# Mutations in a minibinder designed against Phytophthora PLK4

The target was the serine/threonine-protein kinase PLK4 from Phytophthora, possibly a single domain of it.

Target sequence: MFIIVLQEYTLLEFLGEGATAQVYLAEHEASGARVAIKVIDKLLIQRAQLESKVRQEMVLHSELQHPHVLRVESVFEDARNYYMTLEYCARRSLSAVVKTLPGRKMDEQLVKRLFRQVVAGVVYLHASGVIHRDLKLANLLLTDTGNVKISDFGLAARLGLVFSFY

Starting binder, the first template: DDDDDDDSPEGRRRRREGRRLVDRYIREIRRAKARGELSSVVFLFFAASAELPKDKHYRRALDEFQARAARELEDYLA

The two are predicted to dock like this:
């Protein structure tokens, strides 16, 4: 039953867009589970000569499993698009959160806790042979339980496989 | 990484500059860590992470920075 494997989703809200993708909040029809769905237009990335890079990102990101790295739940495609279903982080990015704070300052104990999580994620990435290359507050997402997830592997590379791209 | 194959004198000079930046950022992080200055440590980590990707010749320097900085900070933050 192939429809069940793909988990049918209803798109709820446009969350944003980047250079290669649009992102939507979606809800799984049967379970009510919420995900972010990253929609990548094949024609757009082909014309920009980015398809190889986008496919590399999809493969690299979907192999990562760590409490502080954004989880990829599935990857699929149709004739027009590639799709990635991603763990939904209800509190958005640290960049967005900081902008809502008085004086744009965050409590020091909270900073320490969140930074500890970021460092743990980066250590995991390096041990896995992955370098992120775009670590900034906009790419650090918060869950509804206040935990950090490193996101956006569009500039990431594999250290152990780098020799073939020369 | 085809851009990282720039073996010209200019390319090599920029890569040396990147390595010097990494060493400076790591020294400043170690100094801030020794003083217990968490905000300085956090600022330096993200400042380097934002500066180094802007020049393709700093790409390997960025990789080295993240490896060294994350390892340096793992026990500090535990």

All structures and binding outcomes described here were computed rather than measured.

## Step 1. Ala70→Glu

With Ala70→Glu in helix 3, the binder was predicted to bind much more weakly than the template. Ala70 had rested against the target's Val122, whereas the mutant could not be placed reliably. A larger, charged side chain was probably a poor match for this nonpolar spot. The template was kept.

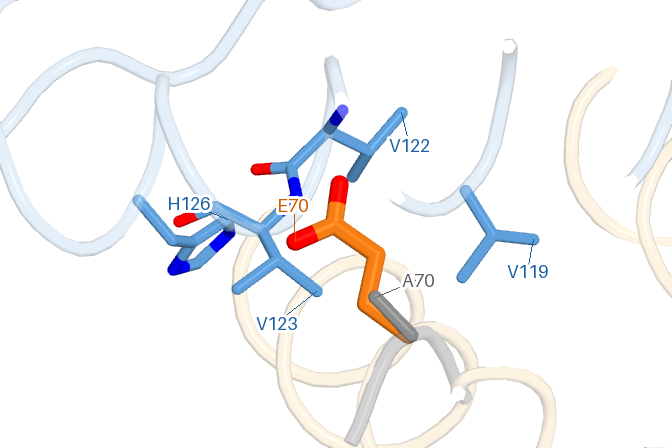
Ala70→Glu laid onto the template's pose near target Val119, Val122, Val123 and His126, with the old side chain gray, the new one orange and target residues blue. Dashes in these pictures mark polar contacts in a single prediction; the discussion ignores those that don't recur across predictions.

## Step 2. Val22→Ala

Val22→Ala in helix 1 made predicted binding much stronger. Neither side chain held a steady contact with the target, although binder Leu38 newly reached target Glu108. The contacts did not account for so large a gain, which may have arisen indirectly from how the binder's helices fitted together. This mutant became the template.

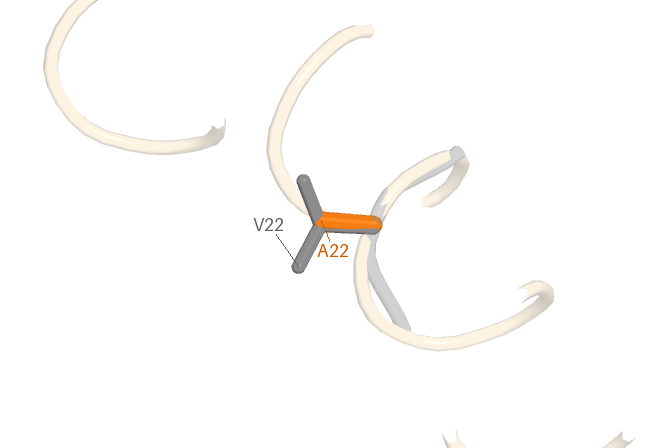
Val22→Ala, with no target residue close enough to be drawn.

## Step 3. Leu73→Trp and Leu77→Gln

Together, Leu73→Trp and Leu77→Gln in helix 3 were expected to hurt binding greatly. Leu73 had lain against target Phe115 and Val119, and Leu77 against those residues, Lys112 and Arg116. No dependable binding arrangement emerged for the mutant. Tryptophan may have crowded this greasy patch, or glutamine may have been too polar for it. Neither mutation was retained.

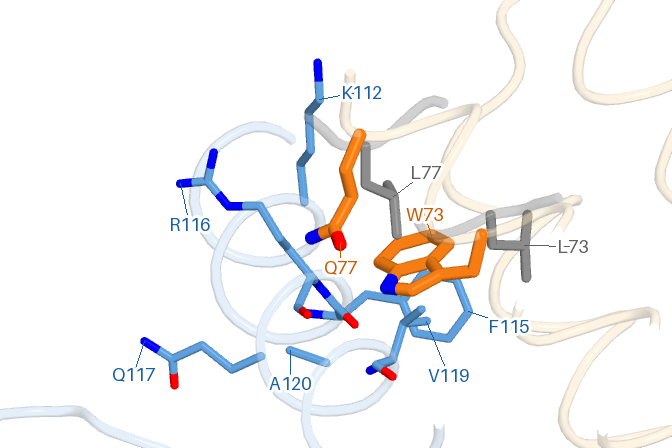
Leu73→Trp and Leu77→Gln laid onto the template's pose, near target Lys112, Phe115, Arg116 and Val119.

## Step 4. Ser39→Arg and Glu74→Gln

The binder carrying Ser39→Arg in helix 2 and Glu74→Gln in helix 3 was predicted to bind more tightly. Ser39 had lacked a stable partner, but arginine reached target Lys105 and Glu108 and hydrogen-bonded to the Met106 backbone, despite sharing the charge of Lys105. Gln74 kept the glutamate's contact with target Val123, while binder Gln66 left target Ile131. Either the arginine's reach or the removal of a charge beside valine could have helped. Both mutations entered the template.

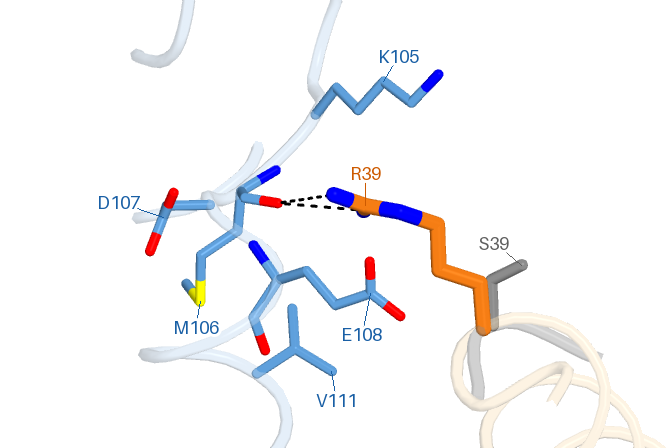
Ser39→Arg beside target Lys105, Met106, Asp107, Glu108 and Val111.

## Step 5. Leu38→Arg and Arg39→Tyr

Predicted binding was far weaker after Leu38→Arg and Arg39→Tyr in helix 2. Leu38 had nestled among target Glu108, Val111 and Lys112, and Arg39 had bonded to the Met106 backbone; the mutant's position on the target was uncertain. A positive charge beside Val111 and Lys112 was plausibly unfavorable, and tyrosine may have failed to replace the arginine's interactions. The template stood.

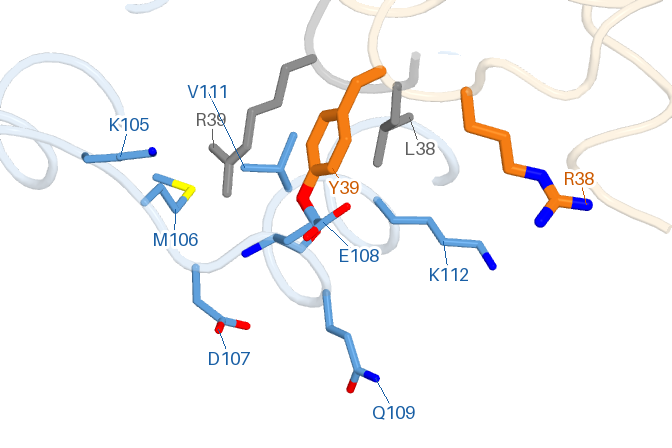
Leu38→Arg and Arg39→Tyr near target Lys105, Met106, Glu108, Val111 and Lys112.

## Step 6. Arg60→Phe and Ala70→Gly

Arg60→Phe with Ala70→Gly, both in helix 3, left predicted binding about the same. Position 60 had no steady target contact in either form. Gly70 gave up the alanine's contact with Val122 and only grazed Val119 and Val123. Binder Gln66 took over at Val122, Leu62 reached Ile131 and Asp63 hydrogen-bonded to His126, while Arg59 left Arg133. Position 70 thus seemed to tolerate shrinking better than the added bulk and charge of step 1. The pair was not adopted.

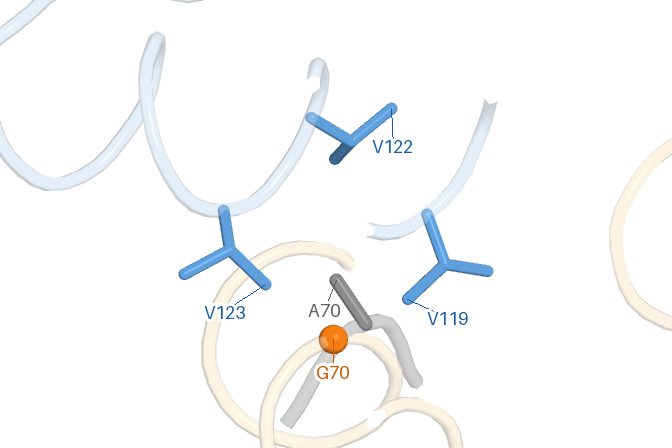
Ala70→Gly facing target Val119, Val122 and Val123.

## Step 7. Phe45→Leu and Phe46→Leu

After Phe45→Leu and Phe46→Leu in helix 2, the binder was predicted to bind far worse. Both rings had contacted target Phe115 and Leu135, with Phe46 extending to Lys136, Leu137 and Leu140. The mutant had no trustworthy placement. Leucine is hydrophobic too, so the size or flat shape of at least one ring probably mattered. Both phenylalanines stayed.

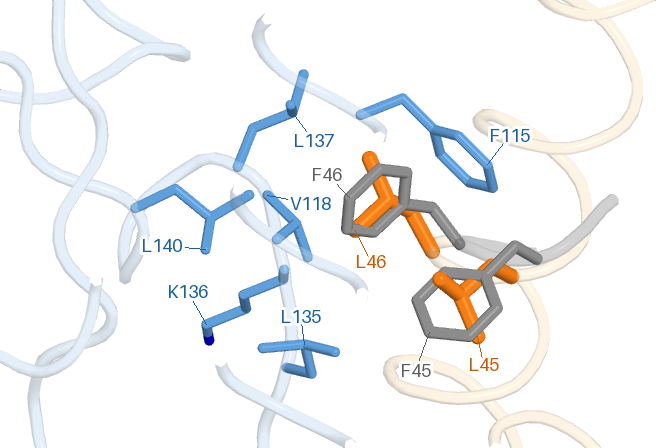
Phe45→Leu and Phe46→Leu near target Phe115, Leu135, Lys136, Leu137 and Leu140.

## Step 8. Val41→Pro

Val41→Pro in helix 2 was expected to hurt considerably. Valine had only brushed target Phe115, and proline made no steady contact. Binder Leu38 also lost Val111, and Leu77 lost Lys112 and Val119, though Gln74 gained Val119. Proline lacks the backbone hydrogen that sustains a helix, so it may have distorted helix 2 and shifted the interface. The template was unchanged.

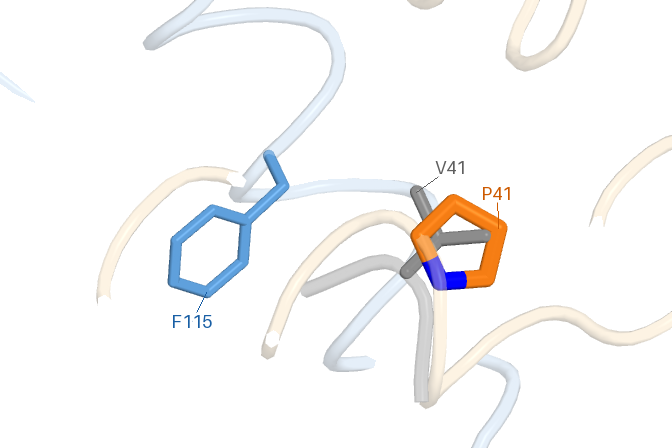
Val41→Pro beside target Phe115.

## Step 9. Asp2→Glu and Ser49→Leu

Asp2→Glu in the N-terminal loop and Ser49→Leu in helix 2 made little difference to predicted binding. Glu2 just reached target Arr133's side of the surface, touching Arg133 lightly where aspartate had held no contact. Leu49 met target Leu135 more fully than serine had, and binder Gln66 gained Val122 and Leu135. Phe45 lost Leu135, however, so the changes may have canceled. Neither mutation was carried forward.

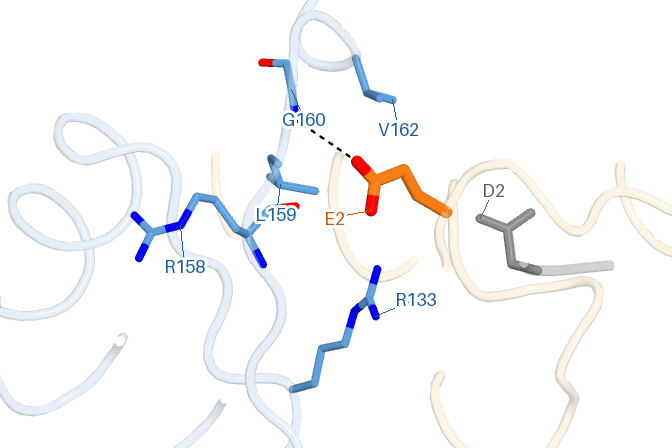
Asp2→Glu near target Arg133, Arg158 and Leu159, with the old binder laid onto the new pose.

## Step 10. Leu73→Phe and Leu77→Tyr

The combination of Leu73→Phe and Leu77→Tyr in helix 3 was predicted to bind much more weakly. Phe73 preserved the contacts with target Phe115 and Val119. Tyr77 kept only Phe115, losing Lys112, Val119 and Arg116, including the backbone hydrogen bond to the last. Binder Leu38 also left Glu108, and Ala70 left Val122. The rings may have been too bulky for the helices to sit closely. The leucines were retained.

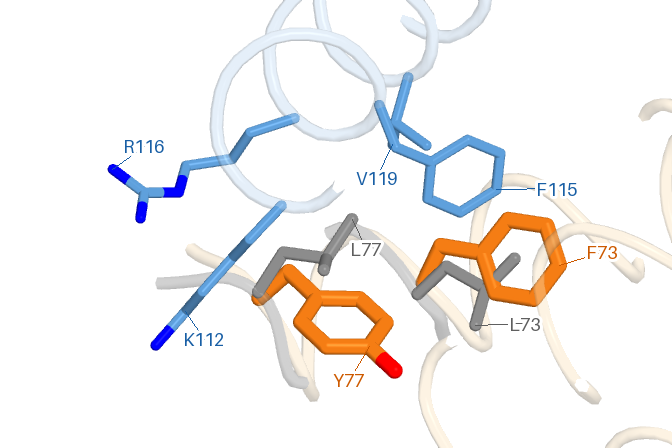
Leu73→Phe and Leu77→Tyr near target Lys112, Phe115, Arg116 and Val119.

## Step 11. Arg59→Trp

Predicted binding was essentially unchanged by Arg59→Trp in helix 3. Tryptophan lay against target Arg133 as arginine had, without the like charge. That repulsion was therefore probably minor, perhaps because binder Asp63 already paired with Arg133. The template kept Arg59.

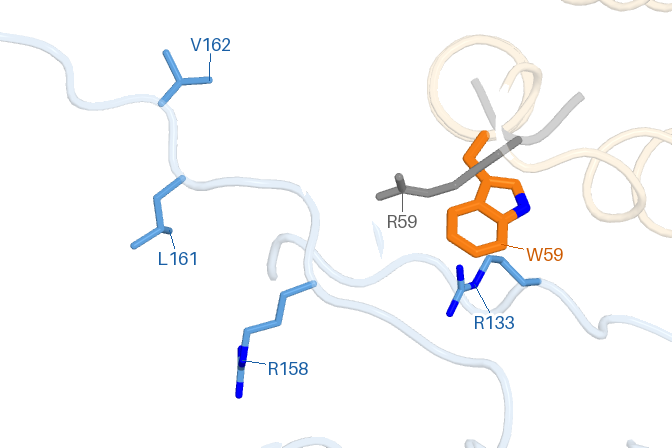
Arg59→Trp near target Arg133, Arg158, Leu161 and Val162.

## Step 12. Ser49→Asn and Ala67→Ile

Ser49→Asn in helix 2 and Ala67→Ile in helix 3 were together expected to help. Ala67 had scarcely reached target His126, whereas isoleucine settled against His126 and Leu159. Asn49 made fuller contact with Leu135 than serine had. Binder Gln66 gained Leu135 and a hydrogen bond to the Arg133 backbone, while Phe45 lost Leu135. The larger side chains plausibly filled space at the interface, though their contributions were not separated. This design became the template.

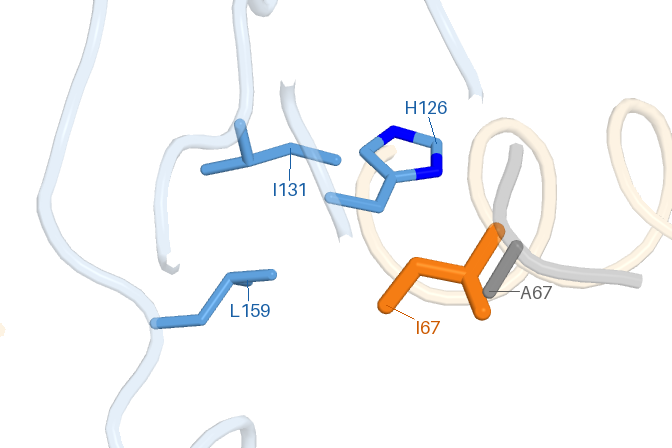
Ala67→Ile beside target His126, Ile131 and Leu159.

## Step 13. Asp23→Arg and Asn49→Leu

With Asp23→Arg in helix 1 and Asn49→Leu in helix 2, the binder was predicted to bind about as well as the template. Position 23 remained out of steady contact. Leu49 touched target Leu135 as asparagine had, while binder Gln66 lost that residue. As in step 9, a hydrophobic side chain at position 49 offered no evident advantage. The template was kept.

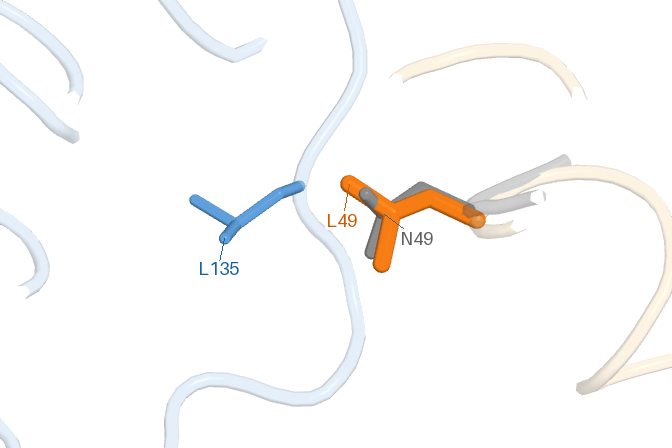
Asn49→Leu beside target Leu135.

## Step 14. Gln66→His and Leu77→Tyr

Gln66→His and Leu77→Tyr in helix 3 gave weaker predicted binding. Gln66 had contacted target Ile131 and Leu135 and bonded to the Arg133 backbone; histidine lost that bond and only skimmed His126, Ile131 and Leu135. Tyr77 kept Lys112, Arg116 and the backbone bond, but lost Phe115 and Val119. Elsewhere, binder Val41 and Phe45 gained contacts, while Asn49, Leu62 and Gln74 lost some. Either ring may have fitted less well than the flexible side chain it replaced. Neither was adopted.

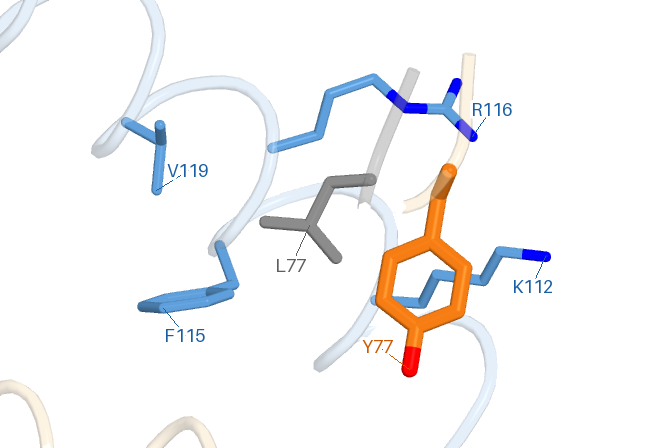
Leu77→Tyr near target Lys112, Phe115, Arg116 and Val119.

## Step 15. Phe46→His and Asp63→Gln

The binder with Phe46→His in helix 2 and Asp63→Gln in helix 3 was predicted to bind far worse. Histidine lost the phenylalanine's contacts with target Phe115 and Leu140, and lay only loosely against Leu135, Lys136 and Leu137. Gln63 kept Ile131 and gained Leu159, but forfeited the salt bridge to Arg133. Binder Arg59 also left Arr133's vicinity, and Gln66 traded Leu135 and its bond to the Arg133 backbone for a bond to His126. Poorer hydrophobic filling, the missing charge pair, or both could explain the decline. The template was retained.

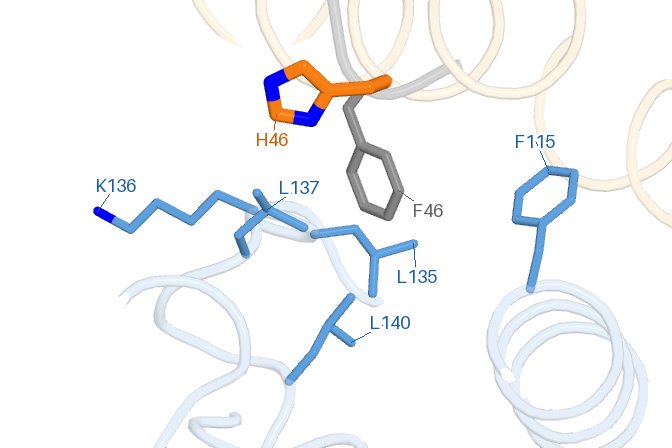
Phe46→His near target Phe115, Leu135, Lys136, Leu137 and Leu140.

## Final design and what the predictions favored

The best design came from step 12 and carried Val22→Ala, Ser39→Arg, Ser49→Asn, Ala67→Ile and Glu74→Gln. It was predicted to bind much more tightly than the starting binder, with a confidently modelled interface.

Final sequence: DDDDDDDSPEGRRRRREGRRLADRYIREIRRAKARGELRSVVFLFFAANAELPKDKHYRRALDEFQIRAARELQDYLA

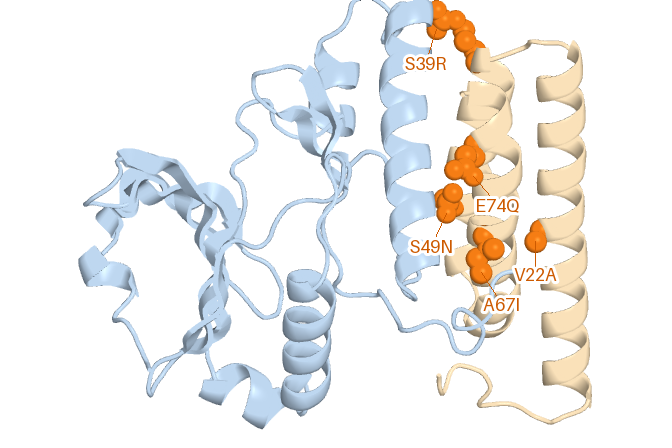
The whole final complex, with the target pale blue, the binder pale orange and side chains that differ from the start as orange spheres.

The predictions favored a hydrophobic core around target Phe115, formed by binder Val42, the rings of Phe45 and Phe46, and the leucines at 73 and 77, with Leu38 alongside at target Val111. Around it, they favored Arg39 reaching the Met106 backbone, Asp63 pairing with Arg133, Gln66 bonding to that residue's backbone, and Ile67 against His126 and Leu159. Most of these preferences rested on paired mutations. Binder positions 49 and 59 were permissive, and alanine was preferred to valine at 22, away from the target.

Predicted binding suffered with glutamate at 70, which seemed to need a small side chain, and with proline at 41 in helix 2. The predictions also argued against smaller or more polar replacements for the phenylalanines, aromatic or polar replacements for the helix 3 leucines at 73 and 77, and a positive charge at 38.